The target is the DNA polymerase sliding clamp from Thermoprotei.

Target sequence: MTVKCEAYLVEEALQSIKNALLKYLQASCKRVLAMVRLTGQRRVRIDFYGLYNYYEGTESFPRFIDAYSYAVQCTSLDTVSQVLGGVVSEGGESGYQLVLSIERFEDVCREVSIQSEEQS

Starting nanobody, numbered sequentially rather than by an antibody scheme: QVQLVESGGGLVQAGGSLRLSCAASGRTFSINAMGWFRQAPGKEREIVGAINLLLDSAYYADSVRGRVTISRDYAQNTVYLQMNSLKPEDTAVYYCAAATRARSSLLFREGFYDYWGQGTQVTVSS

Structure prediction before any mutation:
């Protein structure tokens, strides 16, 4: 069965998974940074299960994995990775994880915190 | 390696509108910010606006306040500059630029950007 790729649905899918990541970061960055510093890790791995809790479903894509699968099929893994700001790879409990260097993760977290402060 | 290609420039009458595009290719997963700059003949290159691609937040120079909008197409790795109510003083070569870091406080600084397009000419006739 061929998935019908519509431009507006592709944008909706990409936006919704990006939004889940941003909410996860807003809630979790300080905790994750503290743990990575204690362990000395050089990579940060975010299991997709962590993103599922921050996903606000859409009419077309009730679950994070629905939006993710549609986006990958209708574009590419490289496109989805670029939108999420890291490398999507197989692994973890969900079967998928987002991987960033600690340096990139720190930069992303700084910007999320700075934007929150500026908007308040 | 990232390549940036601007398009959409041209001749337009004062009061008109134009949409510029900046398409990125190569290692685009490393790009977290994009900016639009312009340079009129005999003048210094200046910021028009920029976007933090991680946060989808856009920022604009006062000289174009209310007349431009930056948007993006996730699937095509493309950022747009919609310009409305164009004036002859908007005549310039418009450049897009990209940076590997998403730092909102530095988006207006030329030195923040790692990659630059070759530019597209916008000419606004009176």
């Amino acid at each position: 069965m061929t998935v019908k790729c519509e431009a507006y649905l592709v944008e909706e899918a990409l936006q919704s998974i990006k939004n889940a990541l941003l909410k996860y970061l807003q809630a979790s960055c300080k905790r994750v940074l503290a743990m990575v510093r204690l362990t000395g890790q050089r990579r940060v791995r975010i299991d997709f299960y962590g993103l599922y809790n921050y996903y606000e479903g859409t009419e077309s894509f009730p679950r994070f994995i629905d939006a993710y699968s549609y986006a990958v099929q209708c574009t590419s893994l490289d496109t989805v990775s670029q939108v999420l700001g890291g490398v999507v790879s197989e692994g973890g409990e969900s079967g998928y994880q987002l991987v960033l260097s600690i340096e990139r993760f720190e930069d992303v977290c700084r910007e999320v915190s700075i934007q929150s402060e500026e908007q308040s | 390696q990232v390549q940036l290609v601007e398009s959409g420039g041209g001749l337009v009458q004062a009061g008109g509108s134009l949409r510029l595009s900046c398409a990125a290719s190569g290692r685009t997963f490393s790009i977290n910010a994009m900016g639009w700059f312009r340079q009129a003949p005999g003048k210094e290159r200046e910021i028009v606006g920029a976007i933090n691609l991680l946060l989808d937040s856009a920022y604009y120079a006062d000289s174009v306040r209310g007349r431009v909008t930056i948007s993006r197409d996730y699937a095509q790795n493309t950022v747009y500059l919609q310009m409305n109510s164009l004036k002859p003083e908007d005549t310039a070569v418009y450049y897009c630029a990209a940076a590997t870091r998403a730092r909102s406080s530095l988006l207006f600084r030329e030195g923040f950007y790692d990659y630059w397009g070759q530019g597209t000419q916008v000419t606004v006739s009176s």

Every structure and binding effect described here is predicted by computation, not measured.

With R103D and S105V in place, the binder is predicted to bind about as well as the starting design, which remains the template for further mutations. In CDR3, a positive charge becomes negative and a hydroxyl gives way to a branched hydrocarbon. Neither design docks in a reliable orientation, so no contacts can be assigned.

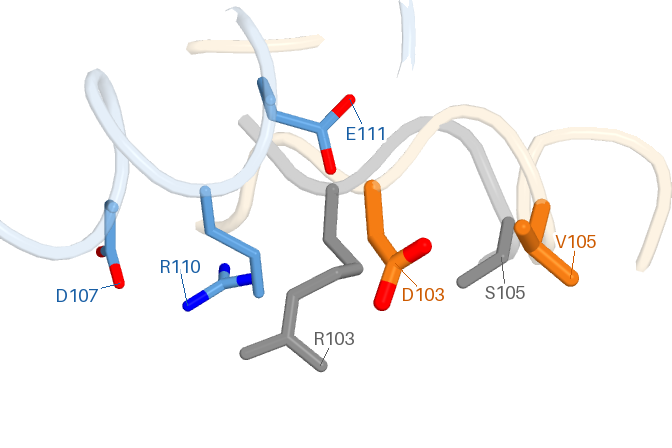
R103D and S105V with target Asp107, Arg110 and Glu111, showing old side chains in gray, new ones in orange and target residues in blue. Each close-up shows one of several predicted models, with close polar atoms joined by dashes; only those that persist from model to model count as bonds in the text.

Against the target, S57V in CDR2 and T100L in CDR3 make for an essentially unchanged binder in the prediction. Two small polar side chains become hydrophobic, but the complex still has no settled arrangement. The template stays.

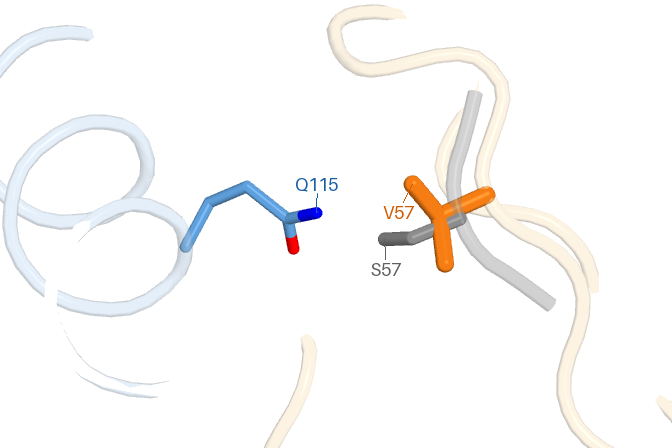
S57V with target Gln15's fellow glutamine, Gln115.

The mutation D56T is predicted to underperform the template and is dropped. It removes a negative charge from CDR2, though without a dependable model of either complex, no particular contact explains the decline.

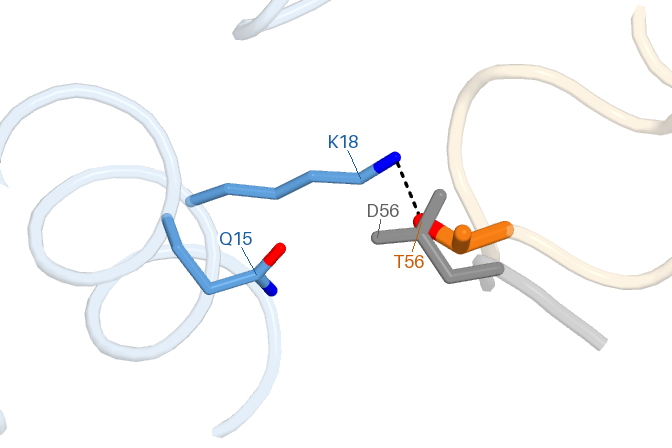
D56T with target Gln15 and Lys18.

D56L and R103Y bring predicted binding down. Both exchange a charge for a largely nonpolar group, and the docking remains uncertain. Loss of the binder's Asp56 is common to this step and the previous one, but Tyr103 may also contribute. Neither mutation is kept.

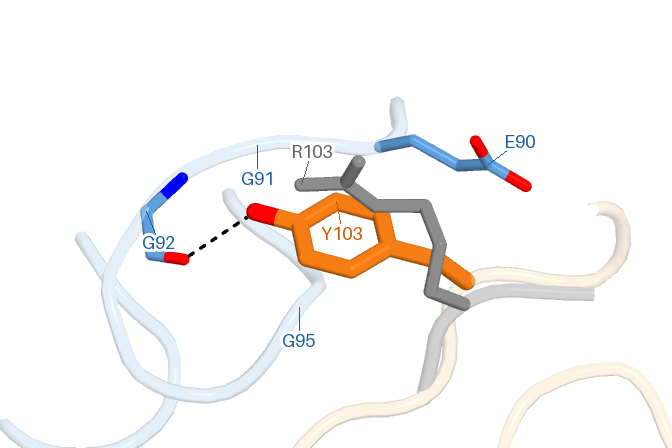
R103Y with target Glu90, Gly91, Gly92 and Gly95, the old binder overlaid on the new pose.

With L55R, R101S and A102Q in place, the binder is expected to bind less well. A positive charge enters CDR2 and another leaves CDR3, where a side chain also lengthens. There is no trustworthy interface to explain the result, and the starting design remains the template.

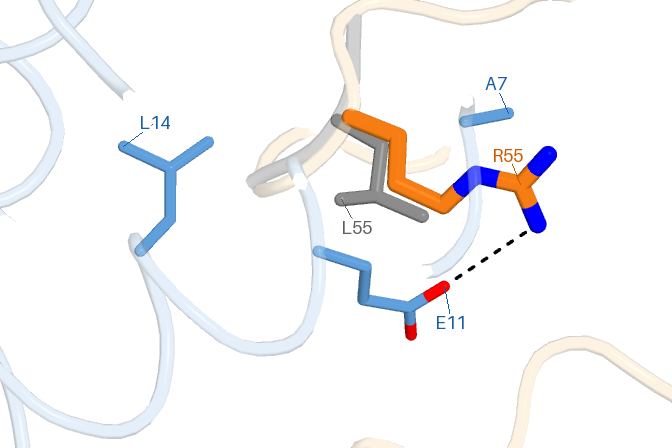
L55R with target Ala7, Glu11 and Leu14, the old binder overlaid on the new pose.

N52F and L54M make for a better predicted binder, and the pair becomes the new template. A well-defined complex now appears, with both CDR2 residues against a target helix: Phe52 rests on Glu111 and Met54 on Val108. An aromatic ring can cover the hydrocarbon part of a glutamate, while flexible methionine can mold itself around a valine. This nonpolar packing probably anchors the loop, although the two contributions cannot be separated.

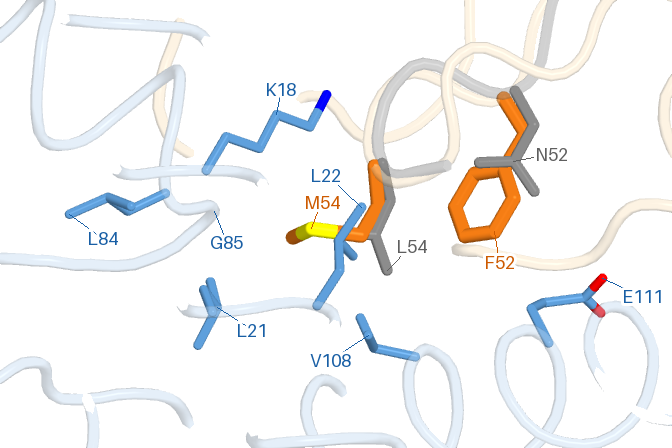
N52F and L54M with target Lys18, Leu21, Leu22, Leu84, Gly85, Val108 and Glu111.

The pair L53A and S104G is predicted to fall far short of the template and is discarded. In the template, the binder's Leu53 makes a backbone hydrogen bond to target Lys18, and its Ser104 bonds to target Glu111 through both backbone and side chain. The variant has no reliable docking. Smaller side chains could alter the shape of either loop, but this step cannot show which matters.

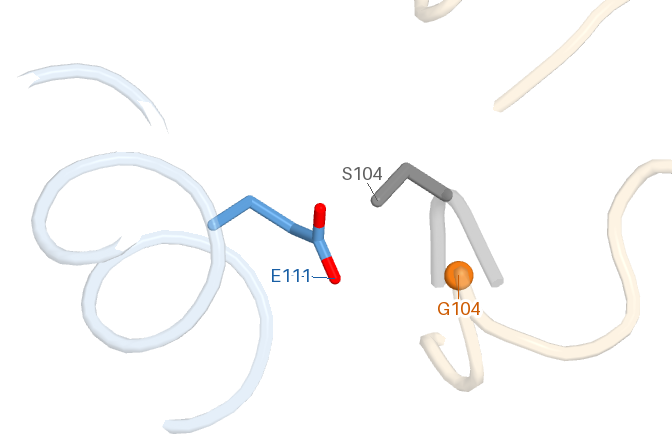
S104G with target Glu111, the variant overlaid on the earlier design's pose.

L53W and L55I send predicted binding sharply down, and the template stands. The defined interface disappears, including the backbone bond from binder Leu53 to target Lys18 and the packing of binder Leu55 against target Glu111 and Val112. Tryptophan adds bulk, and isoleucine branches closer to the backbone. Variants with either a smaller or a larger residue at 53 have now fared badly, suggesting a preference for leucine, though each carries a second mutation.

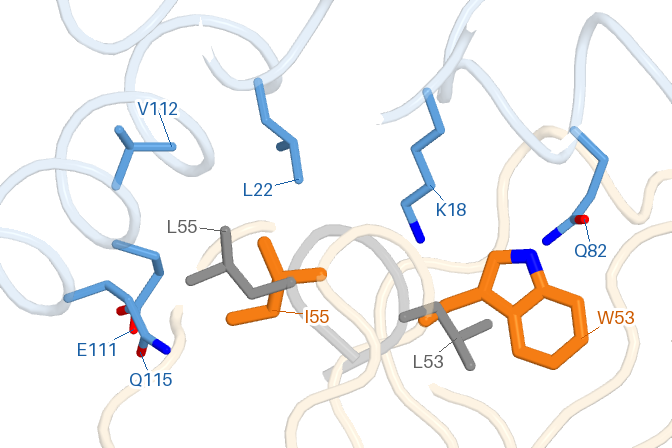
L53W and L55I with target Lys18, Leu22, Gln82, Glu111, Val112 and Gln115, the variant overlaid on the earlier design's pose.

With T28N in place, the binder is predicted to bind better, and the mutation joins the template. This CDR1 position only grazes target Gln82, whether it holds threonine or asparagine. The contacts do not explain the gain.

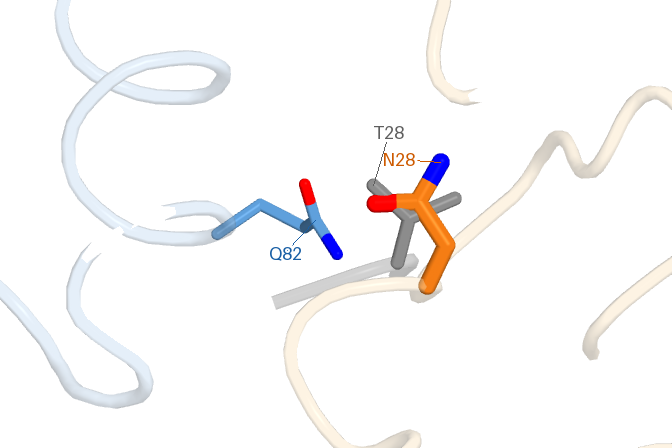
T28N with target Gln82.

D56R makes for a much worse predicted binder and is rejected. The template's Asp56 forms a salt bridge with target Lys18, whereas the variant has no settled orientation. Arginine would bring a long, positive side chain toward that lysine. Together with the threonine and leucine variants, this suggests that the position favors a short acidic residue.

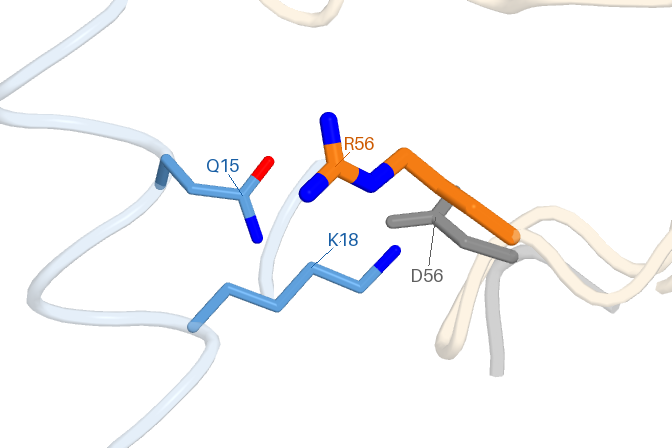
D56R with target Gln15 and Lys18, the variant overlaid on the earlier design's pose.

The mutation I31V is predicted to roughly match the template, which is retained. In CDR1, Ile31 makes a backbone hydrogen bond to target Arg104, while the shorter Val31 only brushes that residue. The binder's Tyr74 also stops packing against target Lys18. Neither contact appears decisive.

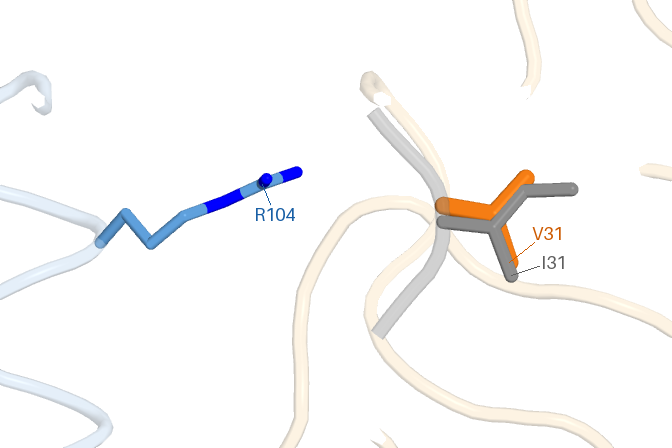
I31V with target Arg104.

S30D, L55V and R103F take predicted binding far below that of the template, and all are dropped. Beforehand, binder Ser30 makes a backbone bond to target Arg104, Leu55 lies against target Glu111 and Val112, and binder Arg103 sits near the like-charged target Arg110. Afterward, no dependable complex forms, so any relief of that repulsion is not enough. Valine, like isoleucine, may fit poorly at 55, but the other mutations could equally be responsible.

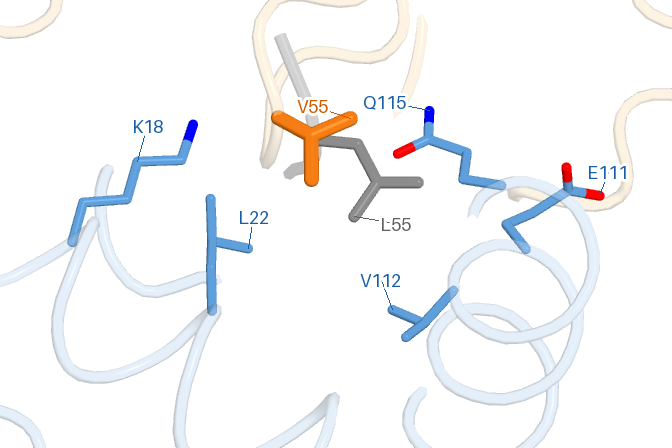
L55V with target Lys18, Leu22, Glu111, Val112 and Gln115, the variant overlaid on the earlier design's pose.

With I31V and S57K in place, the binder is expected to bind better, and both enter the template. Val31 again gives up the backbone bond to target Arg104. In CDR2, Ser57 had hydrogen-bonded to target Gln115; the longer Lys57 lies along that residue and forms a salt bridge with target Glu111. Since I31V alone changes little, the gain points to lysine, probably through this charge pairing.

The surrounding interface also adjusts. Binder Phe29 and Asn77 now pack against target Val87 and Gln82, respectively, and binder Tyr59 hydrogen-bonds to Glu111. The binder loses its Tyr74 contact with Lys18 and its Ser104 backbone bond to Glu111.

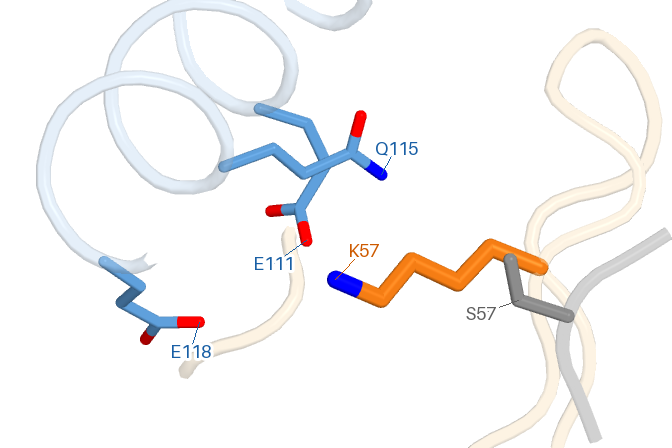
S57K with target Glu111, Gln115 and Glu118.

T100R and S104G make for a far weaker binder in the prediction, so the template is unchanged. In its CDR3, Thr100 has only a glancing contact with target Arg104, and Ser104 hydrogen-bonds to target Glu111. The mutations add a bulky charge and remove the bonding hydroxyl, and the docking becomes uncertain. Either could unsettle the loop in this sequence context.

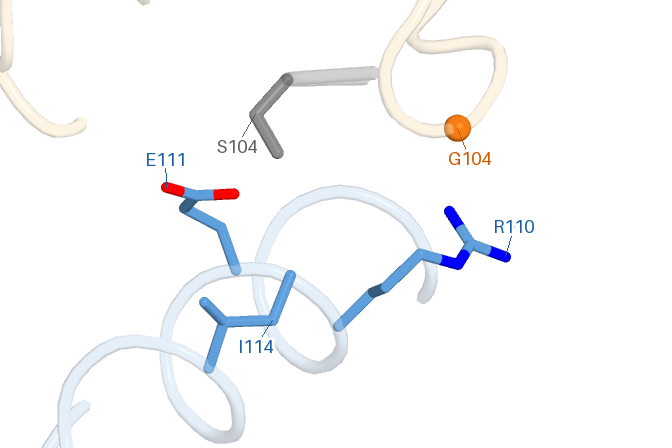
S104G with target Arg110, Glu111 and Ile114, the variant overlaid on the earlier design's pose.

The set A33G, T100R and S104G is predicted to outperform the template and replaces it. Binder Arg100, like the threonine before it, scarcely meets target Arg104. Gly104 bonds to target Glu111 through its backbone, in place of the serine side chain. Elsewhere in CDR3, Arg101 stops packing on target Glu103, Ala102 loses a backbone bond to target Asp107, and Arg103 stops packing on target Arg110.

Only A33G distinguishes this step from the previous one, so it accounts for the reversal. Yet this CDR1 position has no steady target contact as either alanine or glycine. Removing its methyl group may give the binder room or flexibility to accommodate the CDR3 mutations. Its effect alone is untested.

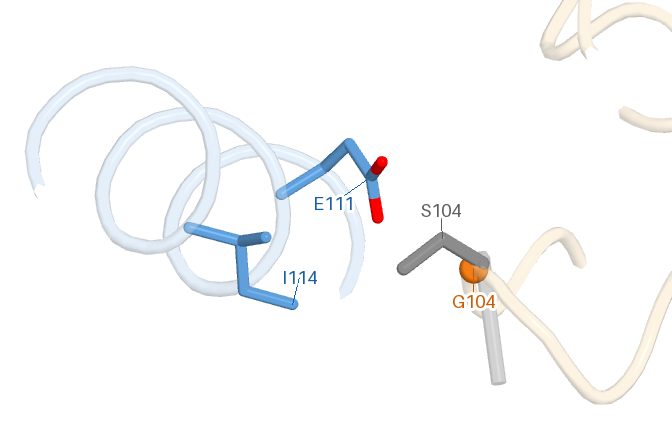
S104G with target Glu111 and Ile114.

D56N brings predicted binding steeply down and is not kept. Asparagine preserves aspartate's approximate size but removes its charge, and the defined complex is lost. Binder Asp56 is only in marginal contact with target Lys18 in this template, so a broken salt bridge is an insufficient explanation. Longer-range attraction or support for the CDR2 conformation could account for the poor showing of every replacement here.

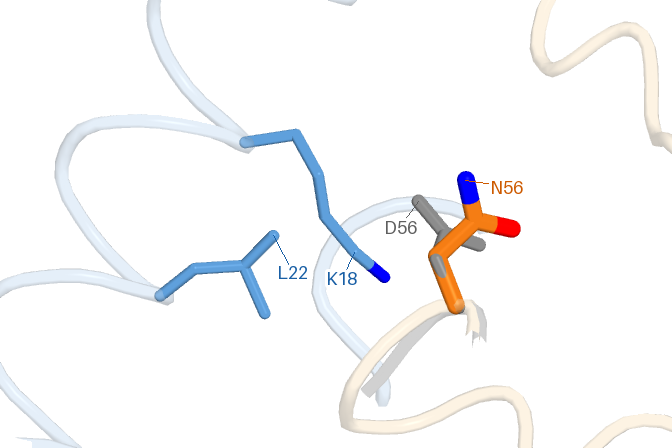
D56N with target Lys18 and Leu22, the variant overlaid on the earlier design's pose.

With S105D and F112N in place, the binder is predicted to bind about the same, and the template stays. Neither CDR3 position contacts the target consistently before or after, which may explain the tolerance. Binder Arg101 no longer lies close to the like-charged target Arg110, without evident benefit.

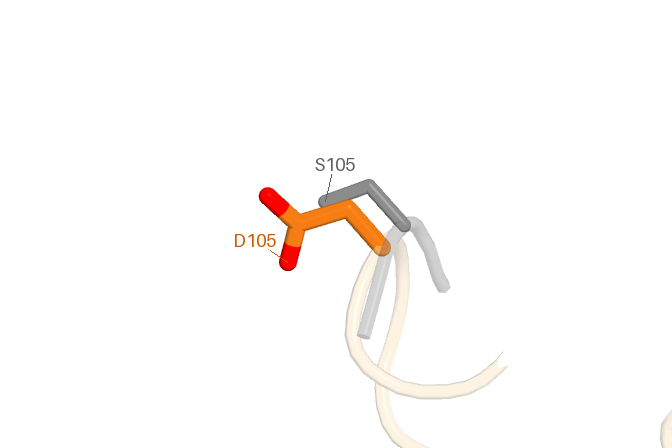
S105D, with no target residue near enough to be drawn.

The best design overall carries T28N, I31V, A33G, N52F, L54M, S57K, T100R and S104G. It has a confidently modeled interface and is predicted to bind far better than the starting nanobody.

Final sequence: QVQLVESGGGLVQAGGSLRLSCAASGRNFSVNGMGWFRQAPGKEREIVGAIFLMLDKAYYADSVRGRVTISRDYAQNTVYLQMNSLKPEDTAVYYCAAARRARGSLLFREGFYDYWGQGTQVTVSS

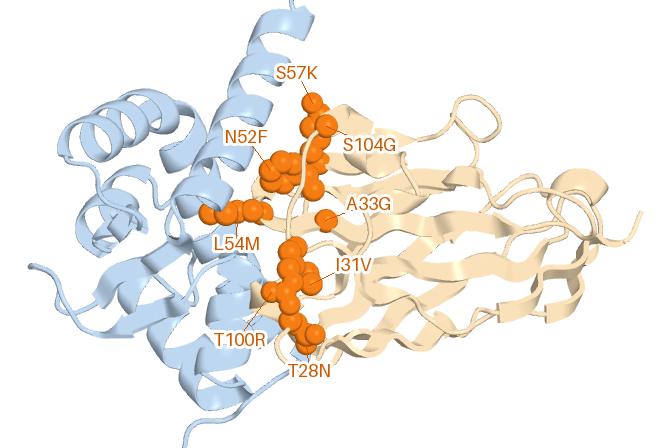
The whole final complex, with the target in pale blue, the binder in pale orange and side chains that differ from the start as orange spheres.

For this target, the predictions favor a nonpolar CDR2 core. An aromatic residue at binder position 52 covers target Asp107, Val108 and Glu111. Methionine at 54 reaches target Gly85, Leu100, Arg104 and Val108, and leucine at 55 rests on Val108, Glu111 and Val112. The backbone of binder residues 53 and 54 bonds to target Lys18.

Around this core, the models favor partners for the target's acidic residues. Glu111 pairs with binder Lys57 and hydrogen-bonds to Tyr59 and the Gly104 backbone. Asp107 pairs with binder Arg101 and Arg103, despite their proximity to target Arg110. Further contacts come from binder Phe29, on target Gln82 and Val87, and from the framework: Tyr74 packs on target Leu14, Gln15 and Val83, and Asn77 bonds to Gln82. These supporting roles rest mostly on modeled contacts rather than individual mutations.

The predictions argue most clearly against replacing binder Asp56, even with asparagine, and more tentatively against altering Leu53 or Leu55. They favor Arg100 and Gly104 together only when glycine also occupies position 33.